Fitting a helical minibinder to the ribosomal silencing factor RsfS

This site on RsfS poses a problem of mixed chemistry. Aromatic and aliphatic side chains lie close to acidic and basic ones, so a binder must cover oily surface without stranding charges away from water. Here an 82-residue minibinder is altered step by step. Every structure and outcome comes from prediction, and no affinity has been measured.

Target sequence: MAAKKKVTLGKTITGKEKALKILSFALGKKAQDPIIIDIRSLSHFCDYFILCSGTSQRHARAIYEEVIKSSKKNKIGIHHCENDSSSSWLLVDYYDIIMHIFTEESREFYGIERLWREAKRIRIPKKVLGNTEFNS

Starting binder: MKGFKRVYNRLKKEGGLKAVFIILPLLFAIEEGDEEKAEKLAQEVKNFLKSPSPEELEEMKSLLSEENQEKLEEIIEKIKNQ

In silico complex, binder last:
Amino acid sequence: MAAKKKVTLGKTITGKEKALKILSFALGKKAQDPIIIDIRSLSHFCDYFILCSGTSQRHARAIYEEVIKSSKKNKIGIHHCENDSSSSWLLVDYYDIIMHIFTEESREFYGIERLWREAKRIRIPKKVLGNTEFNS
Amino acid sequence: MKGFKRVYNRLKKEGGLKAVFIILPLLFAIEEGDEEKAEKLAQEVKNFLKSPSPEELEEMKSLLSEENQEKLEEIIEKIKNQ
């Protein structure tokens, strides 16, 4: 007889699950060094930061464009986007989540993740990270 | 990073959310004594630094040692005189 499928319909995605999904869009474009920082207890900015790196300005822009495109396709609302003219630091504001896409050099220079080194980092499951391993 | 709400709200309202994430590294550079980095970062947010409200200034100072609060004041005065 047919095995019963296990389907979660009408599921409400939490901020952590939302952050992981947004990160997966960036990882599909081979974003480097991803982290998710839980800042809910430390500030009024938002609930989570997502940080990742592109290997070049062009790569960082490709990640940014993919993240925006996939967010719209998946009906994840974007409040605001900020991009500098060099594409060395791109920001996507999702209300409760702020995503930062840097080149490696700008990430080191601004060092914003060091300001929250005491904050908890969300574990990124191998399933999410494994998408990038299939391409190496 | 409690008590940074006024700086955050002003900058978010003005459409410069990145400035929040420049001001924090600026304060860190001051606290670490990295004068060259602090000067570069201050120039990136000079329009804000020319006119912080008293409450915004106190929020920034609260993240600094008392000694380095004076350095922040010096940087702000330098920018106001540009």

The binder's second helix lies across the target's Phe45, Trp89 and Leu115, while its third helix meets the target's Phe109 and Tyr110. Below, residues numbered up to 44 are the binder's, and those from 45 upward are the target's. Each variant is compared with the template, the best design so far.

The first change is p.Lys18Ile, in the second helix. Lys18 rests against the target's Glu82 and Trp89, hydrogen bonding to Glu82 through its own backbone and to the backbone of Trp89. Predicted affinity falls. Isoleucine reaches Leu91 but gives up the bond to Trp89, which may be a poor trade in this template.

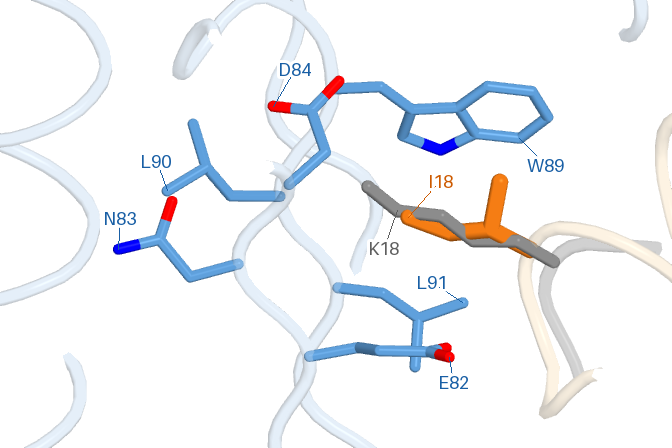
The change p.Lys18Ile near Glu82, Trp89 and Leu91, with the old side chain gray, the new one orange and target residues blue. Dashes in these pictures mark polar contacts in a single prediction; the text goes by what most predictions agree on, which may be fewer bonds.

With p.Lys18Leu, the same lysine and its two partners are tested again. This variant also ranks worse. Leucine touches Leu91 but keeps neither hydrogen bond, and the salt bridge from the binder's Glu32 to Arg114 disappears, suggesting a small shift in how the helix sits.

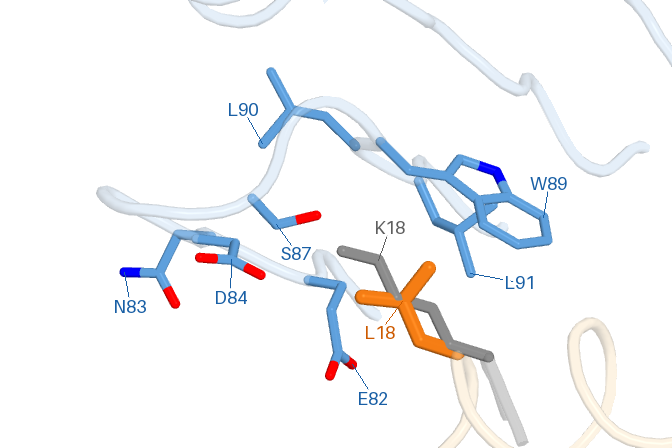
The change p.Lys18Leu beside the target's Glu82, Trp89 and Leu91.

In the third helix, p.Glu44Lys reverses the charge of a residue that touches and hydrogen bonds to the target's Tyr110. The change is computed to be favorable, and it enters the template. Lysine still lies against Tyr110 without the hydrogen bond, and the binder's Gly15 gains a backbone bond to His80. A long, positively charged side chain may suit the aromatic neighbor better than a carboxylate does.

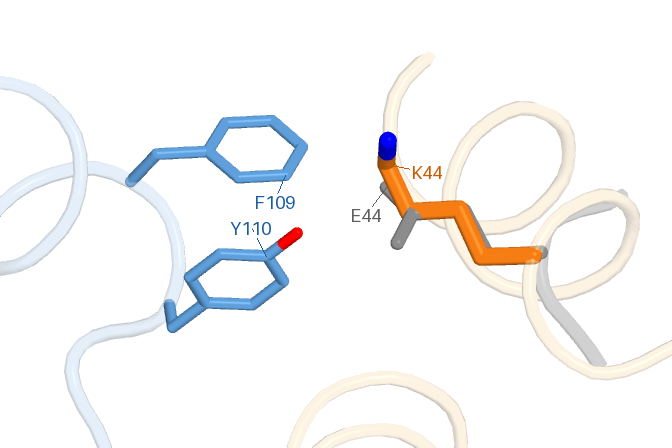
The change p.Glu44Lys beside the target's Phe109 and Tyr110.

The next variant combines p.Leu17Pro and p.Phe21Tyr in the second helix. Leu17 contacts the target's Leu91, Asp93 and Ile98 and makes a backbone bond to Glu82. Phe21 sits among Phe45, Phe49, Trp89, Ile98, His100, Ile112 and Trp116. Predicted affinity falls sharply. Proline, which has no amide hydrogen, loses the Glu82 bond, while tyrosine brings a hydroxyl into an oily pocket and misses Ile112 and Trp116. Either change could be responsible.

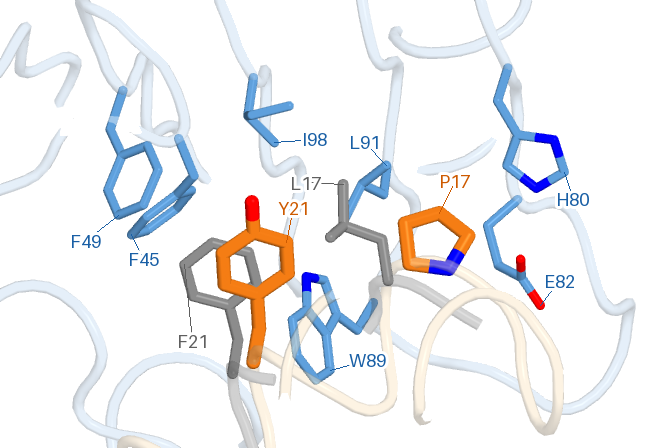
The changes p.Leu17Pro and p.Phe21Tyr among the target's Phe45, Phe49, Glu82, Trp89 and Leu91.

On its own, p.Leu17Lys replaces the leucine that covers Leu91 and Ile98 next to Asp93. It is predicted to be very harmful. Lysine keeps the backbone bond and forms a salt bridge with Asp93, but it leaves both hydrophobic partners, and the binder's Lys12 loses its own bridge to Asp93. The new ion pair apparently cannot repay the lost nonpolar contact.

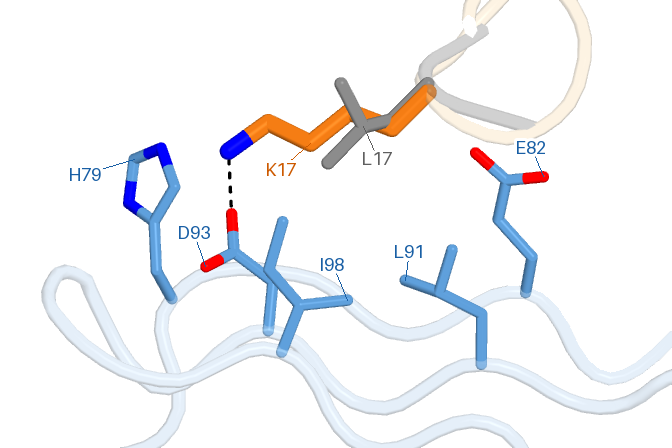
The change p.Leu17Lys near the target's Leu91, Asp93 and Ile98.

The change p.Phe21Leu puts a smaller hydrophobic side chain where the ring meets the target's aromatic cluster. The variant ranks far worse. Leucine retains Phe45, Phe49 and Trp89 but no longer reaches Ile98, His100, Ile112 or Trp116. The pocket seems to need the size and flat shape of a ring as well as its oiliness.

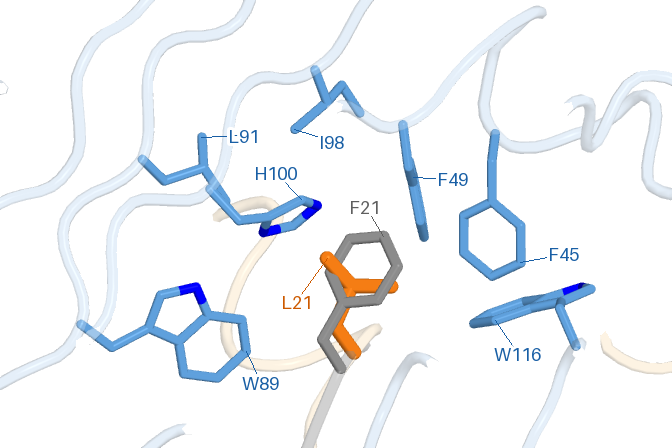
The change p.Phe21Leu among the target's Phe45, Phe49, Trp89, His100 and Trp116.

Near the binder's N terminus, p.Phe4Trp accompanies p.Tyr8Ala. Phe4, in a loop, and Tyr8, in the first helix, both touch the target's Phe45, and Tyr8 also hydrogen bonds to its backbone. The pair is expected to hurt badly. Neither new residue holds a steady contact with the target. Uncovering this side of Phe45 is a plausible cause, though the two effects cannot be separated.

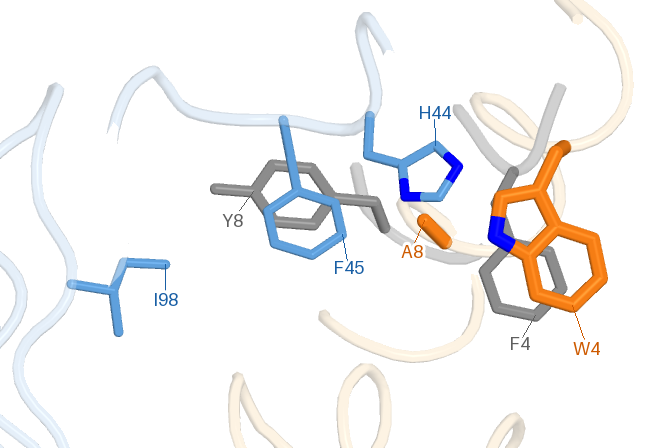
The changes p.Phe4Trp and p.Tyr8Ala near the target's His44 and Phe45.

With p.Lys18Arg, position 18 keeps its charge. In the current template the lysine touches the target's Glu82, Trp89 and Leu91, makes both of its earlier hydrogen bonds and pairs with Asp84. The change is computed to be unfavorable. Arginine preserves all of this and adds a salt bridge to Glu82, so the contacts do not explain the result.

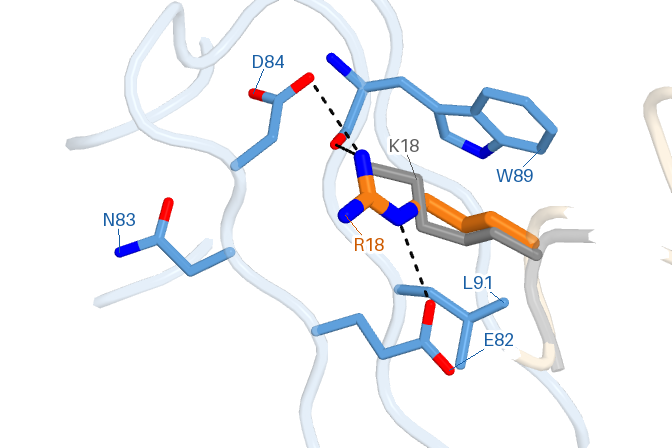
The change p.Lys18Arg near the target's Glu82, Asp84 and Trp89.

Farther along the second helix, p.Leu24Arg replaces a leucine lying against the target's Phe45, Leu115 and Trp116. Predicted affinity drops. Arginine keeps only Leu115, and the binder's Phe4 and Tyr8 also let go of Phe45. A charged group probably fits poorly among these nonpolar neighbors.

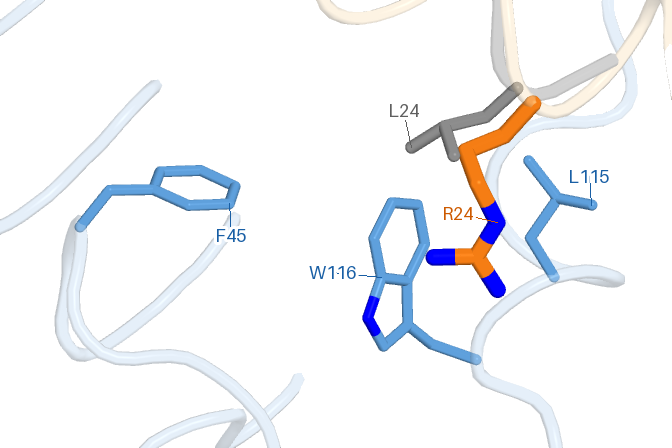
The change p.Leu24Arg beside the target's Phe45, Leu115 and Trp116.

Next door, p.Pro25Leu removes a proline within the helix that now touches only the target's Leu115. This is predicted to be helpful and is carried forward. Leucine spans Tyr110 and Leu115, the binder's Phe28 reaches Arg114, and its Lys37 bonds to the backbone of Tyr110, although some contacts near the N terminus are lost. Leucine likely fills the space better while allowing a more regular helix.

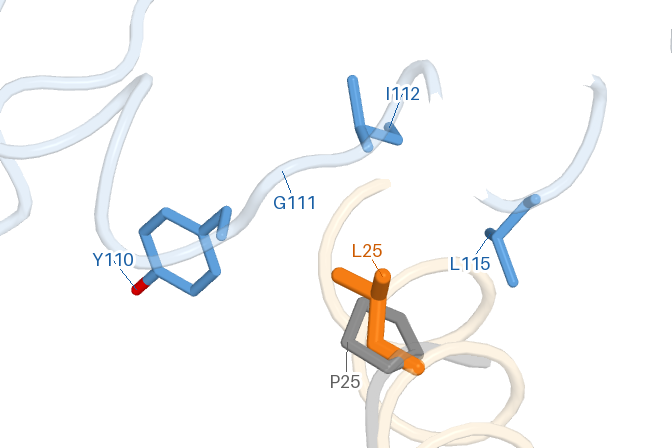
The change p.Pro25Leu near the target's Tyr110, Ile112 and Leu115.

The change p.Phe21Lys substitutes a flexible cation for the ring nestled among the target's Phe49, Trp89, Trp116 and their neighbors. The variant ranks far below the template. No reliable bound arrangement emerges, which fits the expected cost of burying a charge in a hydrophobic pocket.

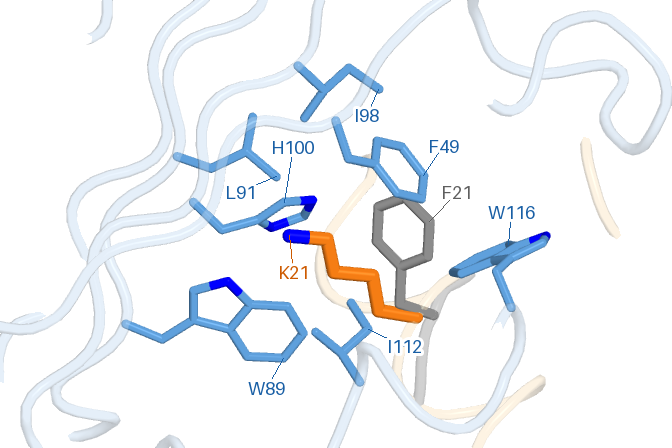
The change p.Phe21Lys, laid onto the earlier design's pose, near the target's Phe49, Trp89 and Trp116.

Toward the end of the second helix, p.Phe28Thr shrinks a residue that leans on the target's Arg114 and Leu115. The change is predicted to be harmless, and the template stays as it is. Threonine only grazes those residues, suggesting that the ring contributes little.

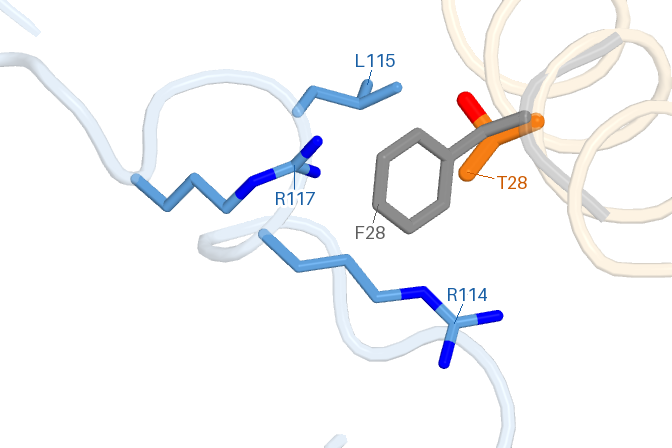
The change p.Phe28Thr beside the target's Arg114, Leu115 and Arg117.

Another variant joins p.Lys13Arg to p.Lys18Ile. Lys13, in the first helix, has no lasting target contact. Lys18 still bonds to Glu82 and Trp89, and here also to Ser87. Predicted affinity rises, and both changes join the template. Arg13 stays clear of the target, Ile18 lies against Glu82, Trp89 and Leu91, and the binder's Leu25 now reaches Trp89. Because isoleucine alone ranked worse in the starting design, the gain may depend on Arg13, on the changes adopted since, or on both.

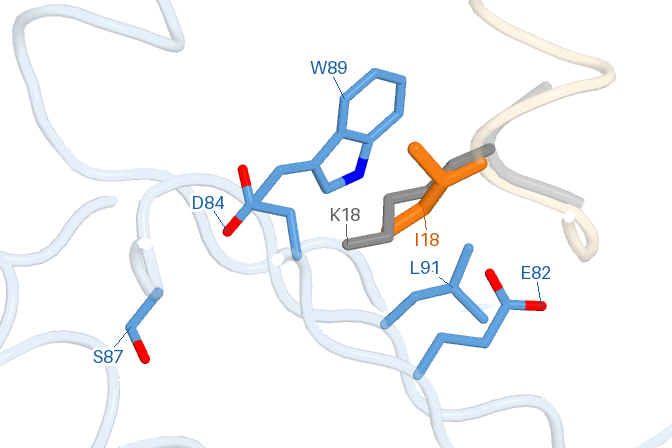
The change p.Lys18Ile near the target's Glu82, Ser87, Trp89 and Leu91.

With p.Phe28Tyr, the ring resting on the target's Arg114 and Leu115 gains a hydroxyl. Predicted affinity is essentially unchanged, so phenylalanine stays. Tyrosine keeps Leu115 and exchanges the Arg114 contact for a hydrogen bond to Arg117, which may be worth little if water can supply the same bond.

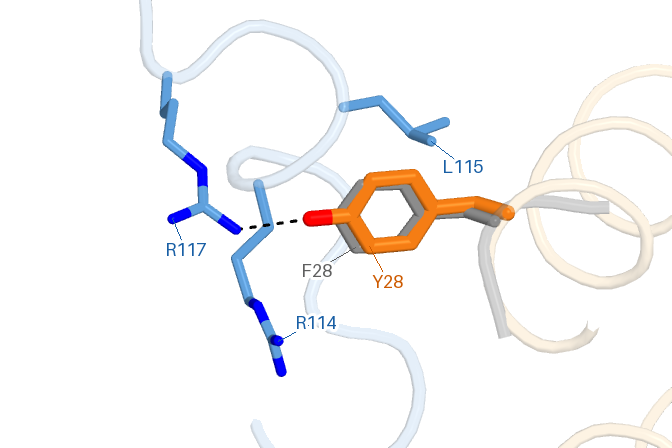
The change p.Phe28Tyr beside the target's Arg114, Leu115 and Arg117.

The change p.Phe28Ser instead strips that ring away from Arg114 and Leu115. The variant ranks about level with the template and is not adopted. Serine merely brushes Leu115, again implying that this position bears little load.

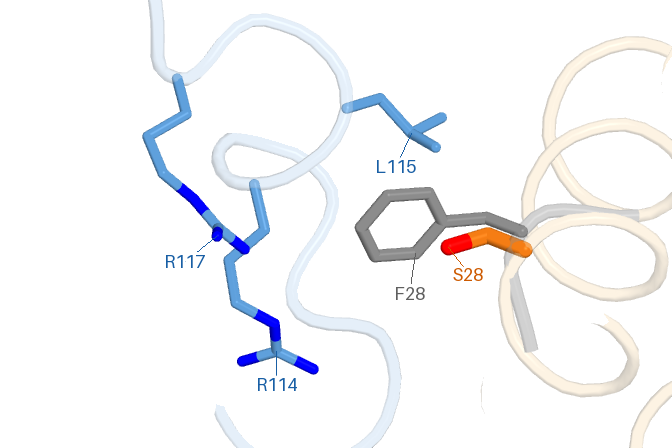
The change p.Phe28Ser beside the target's Arg114, Leu115 and Arg117.

With p.Leu25Ile, an isomer replaces the leucine touching the target's Trp89, Tyr110 and Leu115. It is computed to be strongly unfavorable. The model finds no dependable placement for the binder, leaving no new contacts to inspect. Isoleucine branches closer to the backbone, which may crowd this spot or strain the helix.

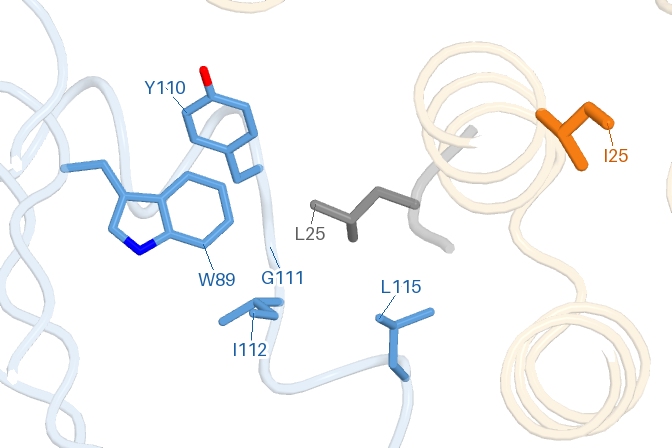
The change p.Leu25Ile, laid onto the earlier design's pose, near the target's Trp89, Tyr110 and Leu115.

The best design carries p.Lys13Arg, p.Lys18Ile, p.Pro25Leu and p.Glu44Lys. It ranks far better than the start, and its interface is predicted with confidence.

Final binder: MKGFKRVYNRLKREGGLIAVFIILLLLFAIEEGDEEKAEKLAQKVKNFLKSPSPEELEEMKSLLSEENQEKLEEIIEKIKNQ

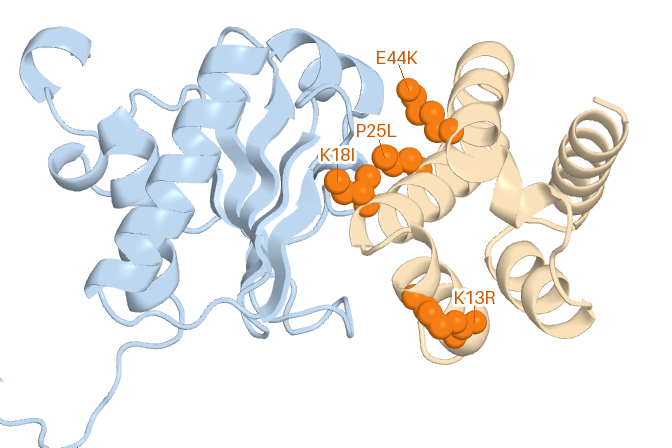
The whole final complex, with the target pale blue, the binder pale orange and side chains that differ from the start as orange spheres.

For this target, the predictions favor a hydrophobic face along the binder's second helix: phenylalanine at 21 in the aromatic pocket, leucine at 17 over Leu91 with its backbone bond to Glu82, leucine at 24 against Phe45, and leucine at 25 between Trp89, Tyr110 and Leu115. They favor lysine over glutamate at 44, and retaining Phe4 and Tyr8 as a pair. Isoleucine at 18 is supported only alongside the other adopted changes, while position 28 accepts large or small side chains. The things to avoid are a positive charge at 17, 21 or 24, a smaller side chain at 21, and isoleucine or proline at 25. Extra salt bridges do not in themselves raise predicted affinity, and well-fitted nonpolar side chains appear to matter more.